# Fitting a nanobody to a bacterial acetyltransferase

The target was a bacterial protein containing an N-acetyltransferase domain. The nanobody's site on it was a mostly helical surface, where small nonpolar side chains lay between charged ones. No binding was measured: the structures were computed, and every outcome was inferred from them.

Target sequence: MSDIEIRRATADDIPAIVAMLADDPLGARRESPDDPAPYLAAFERLDRDPQQRLVVAVRNGRTVGTLQLTVIPGLSRRGATRSIVEGVRIHSEERGGGLGTQLIEWAVEESRREGCALVQLTSDATRIDAHRFYERLGFEASHVGFKLPLI

Starting nanobody: QVQLQESGGGLVQAGGSLRLSCAASGTTVSSNVMGWYRQAPGKEREFVATILSSGSTYYADSVKGRFTISRDNAKNTVYLQMNSLKPEDTAVYYCAVITGRGYGPGDSYDYWGQGTQVTVSS

Co-folded model of the target and the binder:
Amino acid sequence: MSDIEIRRATADDIPAIVAMLADDPLGARRESPDDPAPYLAAFERLDRDPQQRLVVAVRNGRTVGTLQLTVIPGLSRRGATRSIVEGVRIHSEERGGGLGTQLIEWAVEESRREGCALVQLTSDATRIDAHRFYERLGFEASHVGFKLPLI
Amino acid sequence: QVQLQESGGGLVQAGGSLRLSCAASGTTVSSNVMGWYRQAPGKEREFVATILSSGSTYYADSVKGRFTISRDNAKNTVYLQMNSLKPEDTAVYYCAVITGRGYGPGDSYDYWGQGTQVTVSS
Repeated sequence: MSDIEIRRATADDIPAIVAMLADDPLGARRESPDDPAPYLAAFERLDRDPQQRLVVAVRNGRTVGTLQLTVIPGLSRRGATRSIVEGVRIHSEERGGGLGTQLIEWAVEESRREGCALVQLTSDATRIDAHRFYERLGFEASHVGFKLPLI
Repeated sequence: QVQLQESGGGLVQAGGSLRLSCAASGTTVSSNVMGWYRQAPGKEREFVATILSSGSTYYADSVKGRFTISRDNAKNTVYLQMNSLKPEDTAVYYCAVITGRGYGPGDSYDYWGQGTQVTVSS
């Protein structure tokens, strides 16, 4: 089996996901891979929520990618549903091999199955390569994101 | 109001065993992620072991194979069985409810016990 399997994450996947989150300059400063308990507690809350889809991509028994999909019922636009993609990470050994495209295409198709009218995401303003990647996949940079830190 | 009370600490010789208990009130141990942490003098508090609401367990590498976390749902109590103890295990051990909600290091909606001292002599 050399193909990628995309499936829902289990608690056993959390250490690998946290390692991928920590494997970049910003993540190394804000993640704590040596203390898994807060991540596992968050996972149990997330896993109980039917609107949340944390998934992993697995190749040869190894977790090589992840994303989180949130399905959001809305009232506007005659009750349209939308989805948000977050936390897209590709293991460093798999970068450049098309896994990112496969993960995003999975999220788009899952959103269609859920009846979503659109799929949205945000990307750090400085990550130009990520912006180009999402634009090639048909996303439009049509809005500005605002963040207010509460800590 | 959640309260956690640790017990079972003490002085033990290297190679020995000790069992810590954490009695909880104001919450149900089986509905939460419960954890054990420890803090040696002059060091930061570090993760030791956790048990999820599902019953799955996870351990720090330094204690894996020697320590076992468990719970008794009828007594609403979490345990840490510590075997093959080493002087490096000397610390204050804290029981915690880890909510997965927090604002960063040293900040959280987590609940902590008062701690119990474990001293391992050589």

Residues are numbered sequentially along each chain, not by an antibody scheme. In the starting model, the nanobody's framework residues Y37 and F47 met target D35, while V33 in CDR1, the first binding loop, rested on target A41. CDR2 reached from target A11 and D12 to E44, and CDR3 touched target A37, P38, R45 and I151. Each mutant was built from, and compared with, the best design so far: the incumbent.

## CDR2 and CDR3 along the target helices

The first mutant combined S54R in CDR2 with I98W in CDR3. The backbone of S54 had hydrogen-bonded to target E44, and I98 had rested against target A37 and P38. Predicted recognition of the target was far poorer than in the incumbent. No reliable pose emerged. Tryptophan may have been too bulky so close to the helix, though the arginine could also have been responsible.

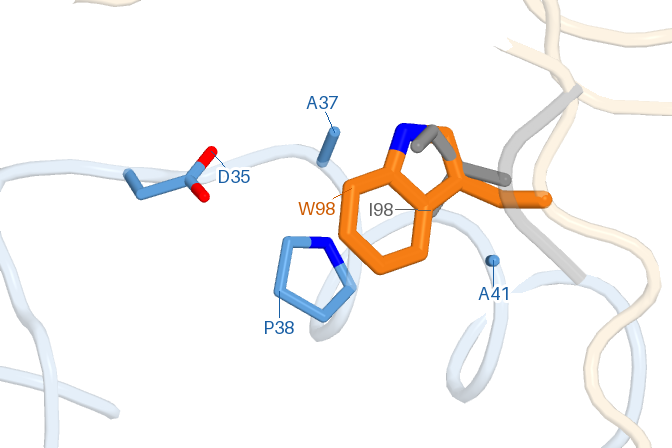
I98W near target D35, A37, P38 and A41, with the old side chain gray, the new one orange and target residues blue. Here and below, any dashes link polar atoms that lie close in one sampled model; some don't hold up in repeat predictions, and the text doesn't count them.

Y58F removed the hydroxyl from a CDR2 tyrosine that touched target A11 and L40 and hydrogen-bonded to the side chain and backbone of D12. The replacement was predicted to make the nanobody bind better, and it was kept. F58 gave up the hydrogen bonds but lay against target A11, D12, P15 and L40. This largely nonpolar patch probably suited a plain ring, which has no hydroxyl to strip of water.

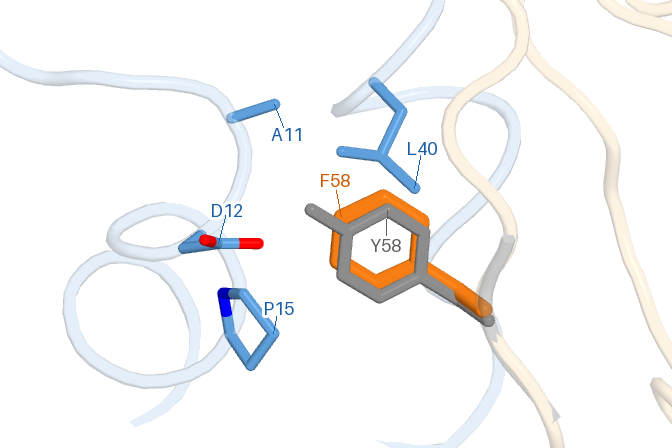
Y58F beside target A11, D12, P15 and L40.

Next came I98V, G104S and P105K, all in CDR3. I98 had contacted target A37 and P38, while the other two had no consistent partner. The models suggested a probable gain in affinity, and all three joined the incumbent. V98 preserved the contacts with a smaller side chain, S104 stayed unengaged, and K105 reached target R30. Lysine's reach may have helped, but no replacement was tested alone.

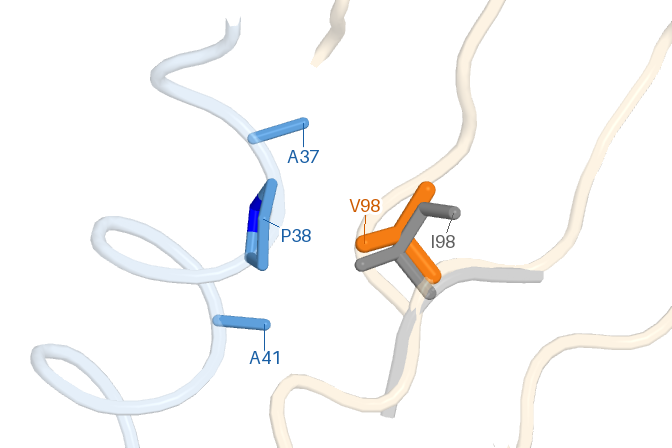
I98V beside target A37, P38 and A41.

V98L, G100A and K105Q changed the same loop. V98 had sat on target A37 and P38, the G100 backbone had hydrogen-bonded to target R45, and K105 had touched target R30. This mutant brought a large predicted loss of affinity and could not be placed with confidence. Leucine's different branching or alanine's added methyl might have crowded the helix.

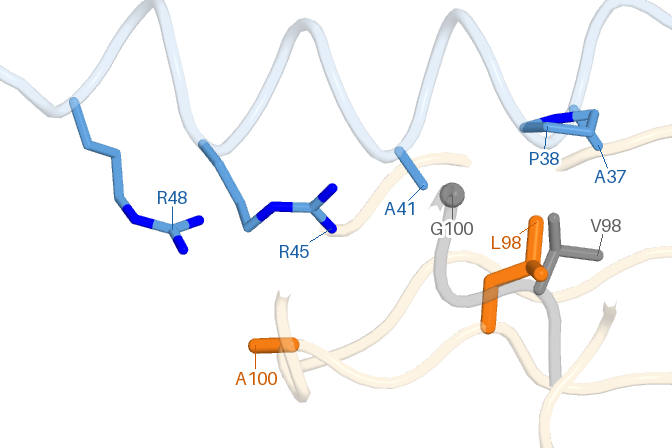
V98L and G100A near target A37, P38, A41, R45 and R48.

## The CDR3 edge and the central contacts

D107M and Y109I put aliphatic side chains at two CDR3 positions that only grazed target I151. Modelled recognition was about equal to that of the incumbent, which stayed. Neither new residue found a lasting contact, suggesting that nonpolar side chains had little to grip at this edge.

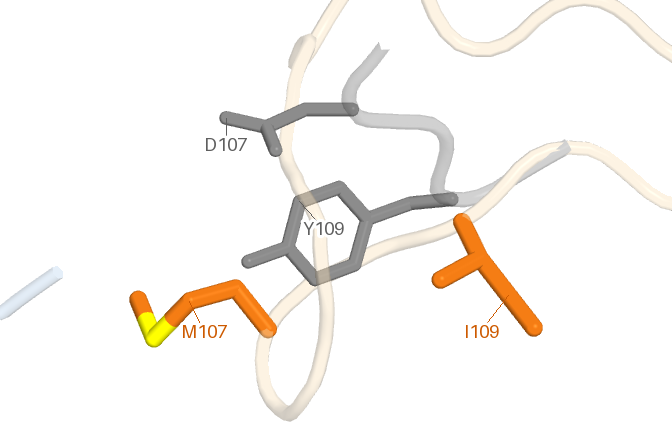
D107M and Y109I, with the old binder laid onto the new pose and no target residue close enough to draw.

V33A, F58V and V98L altered all three loops. V33 had covered target A41, F58 the patch around target P15, and V98 target A37 and P38. Together they were predicted to make binding far worse. The mutant had no dependable pose. Shrinking two side chains plausibly removed useful packing, although V98L had now appeared in two heavy losses.

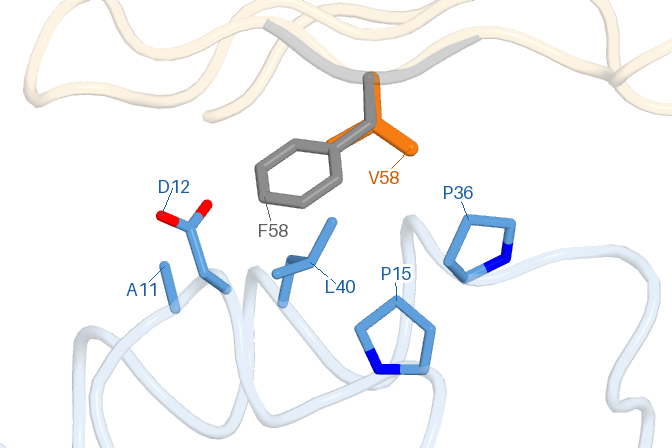
F58V near target A11, D12, P15, P36 and L40, with the mutant laid onto the earlier design's pose.

G100W placed the largest side chain on the CDR3 glycine whose backbone bonded to target R45. My reading of the prediction was a large loss in affinity. W100 did touch target A41, A42 and R45, but the backbone hydrogen bonds from binder positions 99 and 100 to R45 disappeared, as did binder R101's contact with it. The ring apparently gained its packing by displacing the loop.

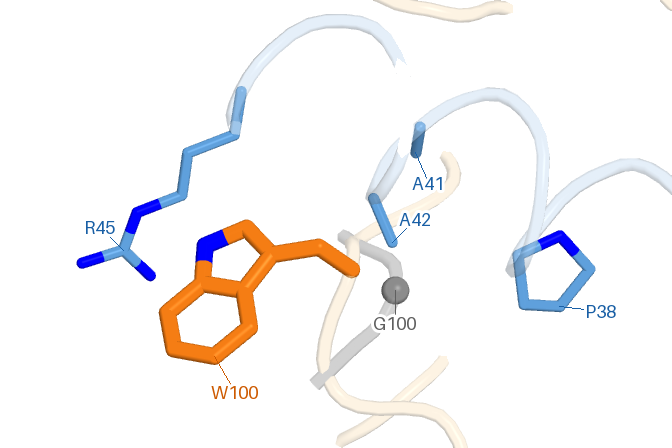
G100W beside target P38, A41, A42 and R45.

F58H changed the CDR2 ring that lay against target A11, D12, P15 and L40. The result was a predicted affinity loss. H58 retained only L40, and a new hydrogen bond from binder K105 to the backbone of target A28 did not compensate. Histidine was probably too small and polar to cover the patch.

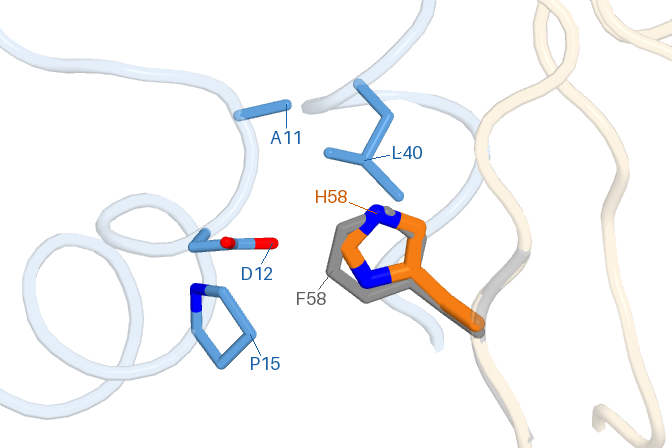
F58H beside target A11, D12, P15 and L40.

## Around target E44, R45 and I151

R101V and Y109F came together in CDR3. R101 had leaned on target R45 despite their shared positive charge, and Y109 had brushed target I151. Computed recognition was poorer than in the incumbent. F109 settled against I151, but V101 had no stable contact. Arginine's long side chain may have supplied packing worth more than the repulsion cost, though the two effects could not be separated.

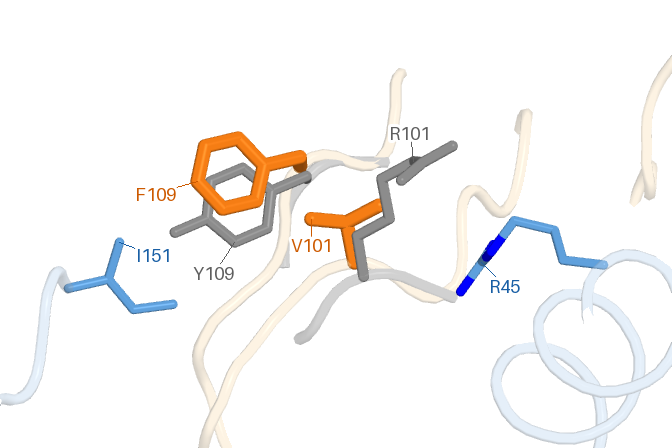
R101V and Y109F with target R45 and I151.

D107G removed a CDR3 side chain that scarcely reached target I151. The nanobody was expected to bind about as before, so the incumbent remained. G107 had no steady partner, while binder K105 picked up target E31. The aspartate seemed to contribute little.

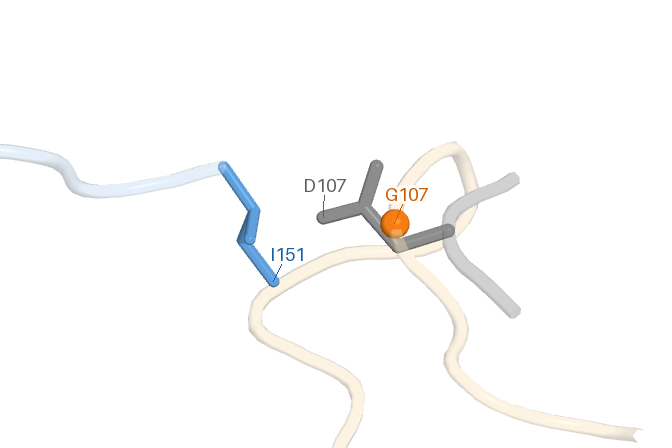
D107G near target I151.

Another mutant carried S53H, V98I and K105E. In CDR2, S53 had hydrogen-bonded to target E44 through both backbone and side chain, while V98 had touched target A37 and P38, and K105 target R30. The prediction pointed to a probable loss in affinity. H53 kept only the backbone bond, I98 matched valine's contacts, and E105 disengaged. Losing the serine hydroxyl or the lysine could explain this. Glutamate formed no steady salt bridge with target R30, despite their opposite charges.

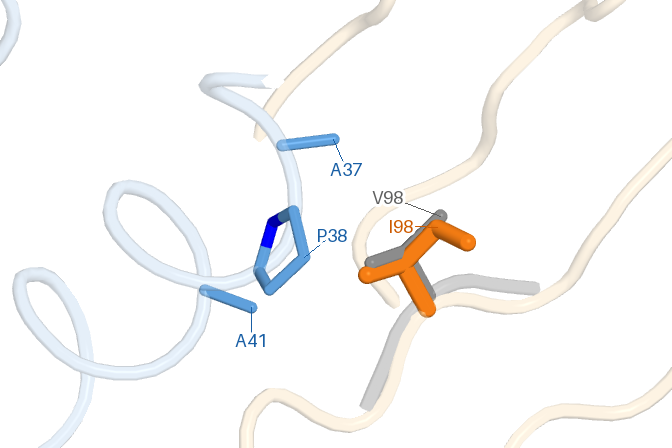
V98I beside target A37, P38 and A41.

L52F enlarged a CDR2 residue nestled against target L40 and E44, and R101G removed the side chain beside target R45. The pair gave a large predicted affinity loss. The nanobody adopted a different pose, with F52 on the target's E105 and V108, and G101 skimming the target's F133 and R136. Those contacts more likely reflected a disrupted original fit than a useful alternative site.

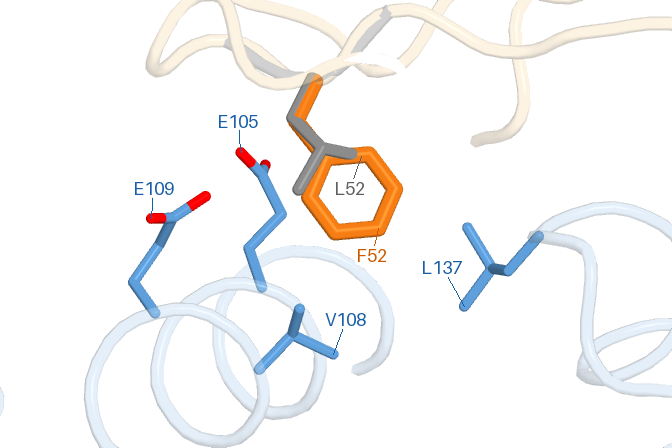
L52F near target E105, V108, E109 and L137, with the old binder laid onto the new pose.

## The base of CDR3

T99I was paired with D107N. The backbone of T99 had hydrogen-bonded to target R45, and D107 had only glanced off target I151. Predicted recognition improved, and this mutant became the incumbent. I99 kept the backbone bond, binder G100 lost its own, and N107 had no regular contact. Binder K105 now lay against target E31 and hydrogen-bonded to the backbones of A28 and E31, suggesting that the loop had resettled. Earlier indifference at position 107 made T99I the likelier cause, without proving it.

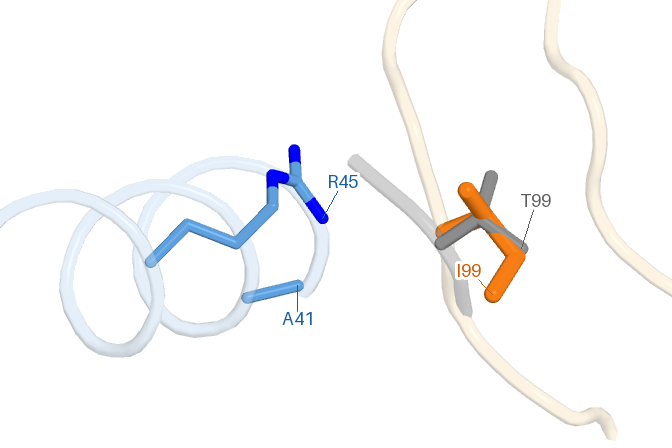
T99I near target A41 and R45.

V98E and R101G replaced the valine on target A37 and P38 and the arginine against target R45. They were predicted to make the nanobody bind far worse, and no convincing pose was found. Burying a carboxylate against alanine and proline was probably costly, and losing the arginine may have added to the damage.

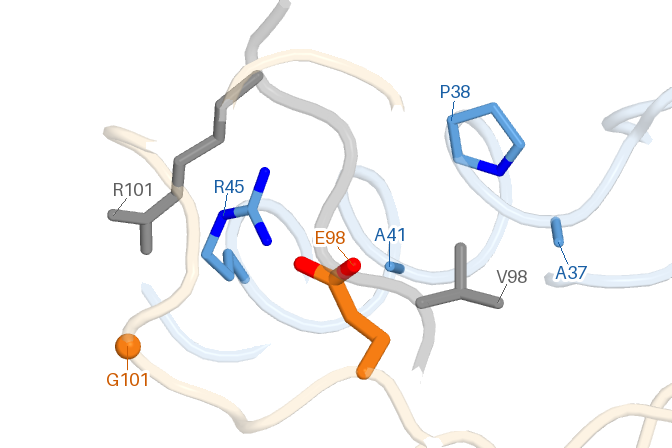
V98E and R101G near target A37, P38, A41 and R45.

V98G and Y109H changed the same valine and the tyrosine at the fringe of target I151. I read the prediction as a large drop in affinity. Neither new residue held a contact. Binder T50 also lost target A37, I99 its bond to target R45, and K105 its bond to target A28. Such scattered losses suggested that the valine had helped seat the wider interface, although Y109H may have contributed.

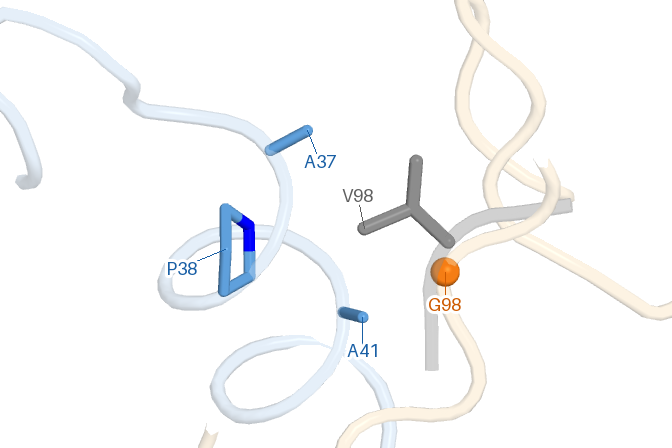
V98G near target A37, P38 and A41.

## The whole interface

The best design carried Y58F, I98V, T99I, G104S, P105K and D107N, and its predicted binding was far better than that of the starting nanobody.

Final nanobody: QVQLQESGGGLVQAGGSLRLSCAASGTTVSSNVMGWYRQAPGKEREFVATILSSGSTFYADSVKGRFTISRDNAKNTVYLQMNSLKPEDTAVYYCAVVIGRGYSKGNSYDYWGQGTQVTVSS

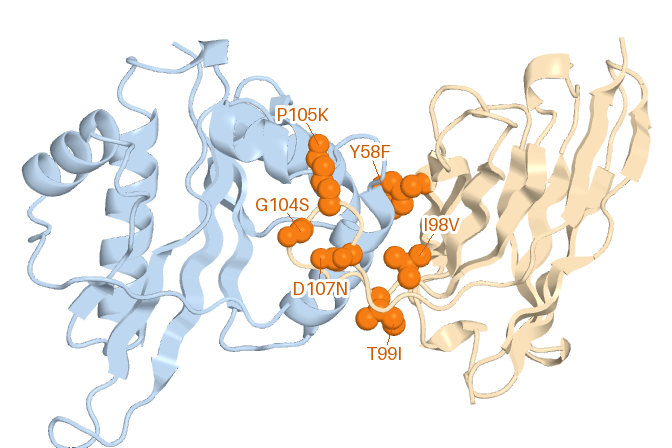
The final complex, with the target pale blue, the binder pale orange and side chains that differ from the start shown as orange spheres.

The predictions favored closely fitted nonpolar side chains: phenylalanine at binder position 58 for the patch around target P15, and a compact, beta-branched residue such as valine at 98 for target A37 and P38. Binder V33, F47, T50 and L52 completed the packing, and Y37 hydrogen-bonded to target D35, though none of these was tested alone.

Around that core, the favored designs kept S53 and the S54 backbone bonded to target E44, the backbone of position 99 and the side chain of R101 against target R45, and glycine at 100. Lysine at 105 reached target A28 through E31, while binder position 107 tolerated varied chemistry.

The models argued against bulk at binder position 100 and a smaller, polar ring at 58. With less certainty, because the replacements came in combinations, they also disfavored tryptophan, leucine, glutamate or glycine at 98, and shortening R101 to escape a like charge.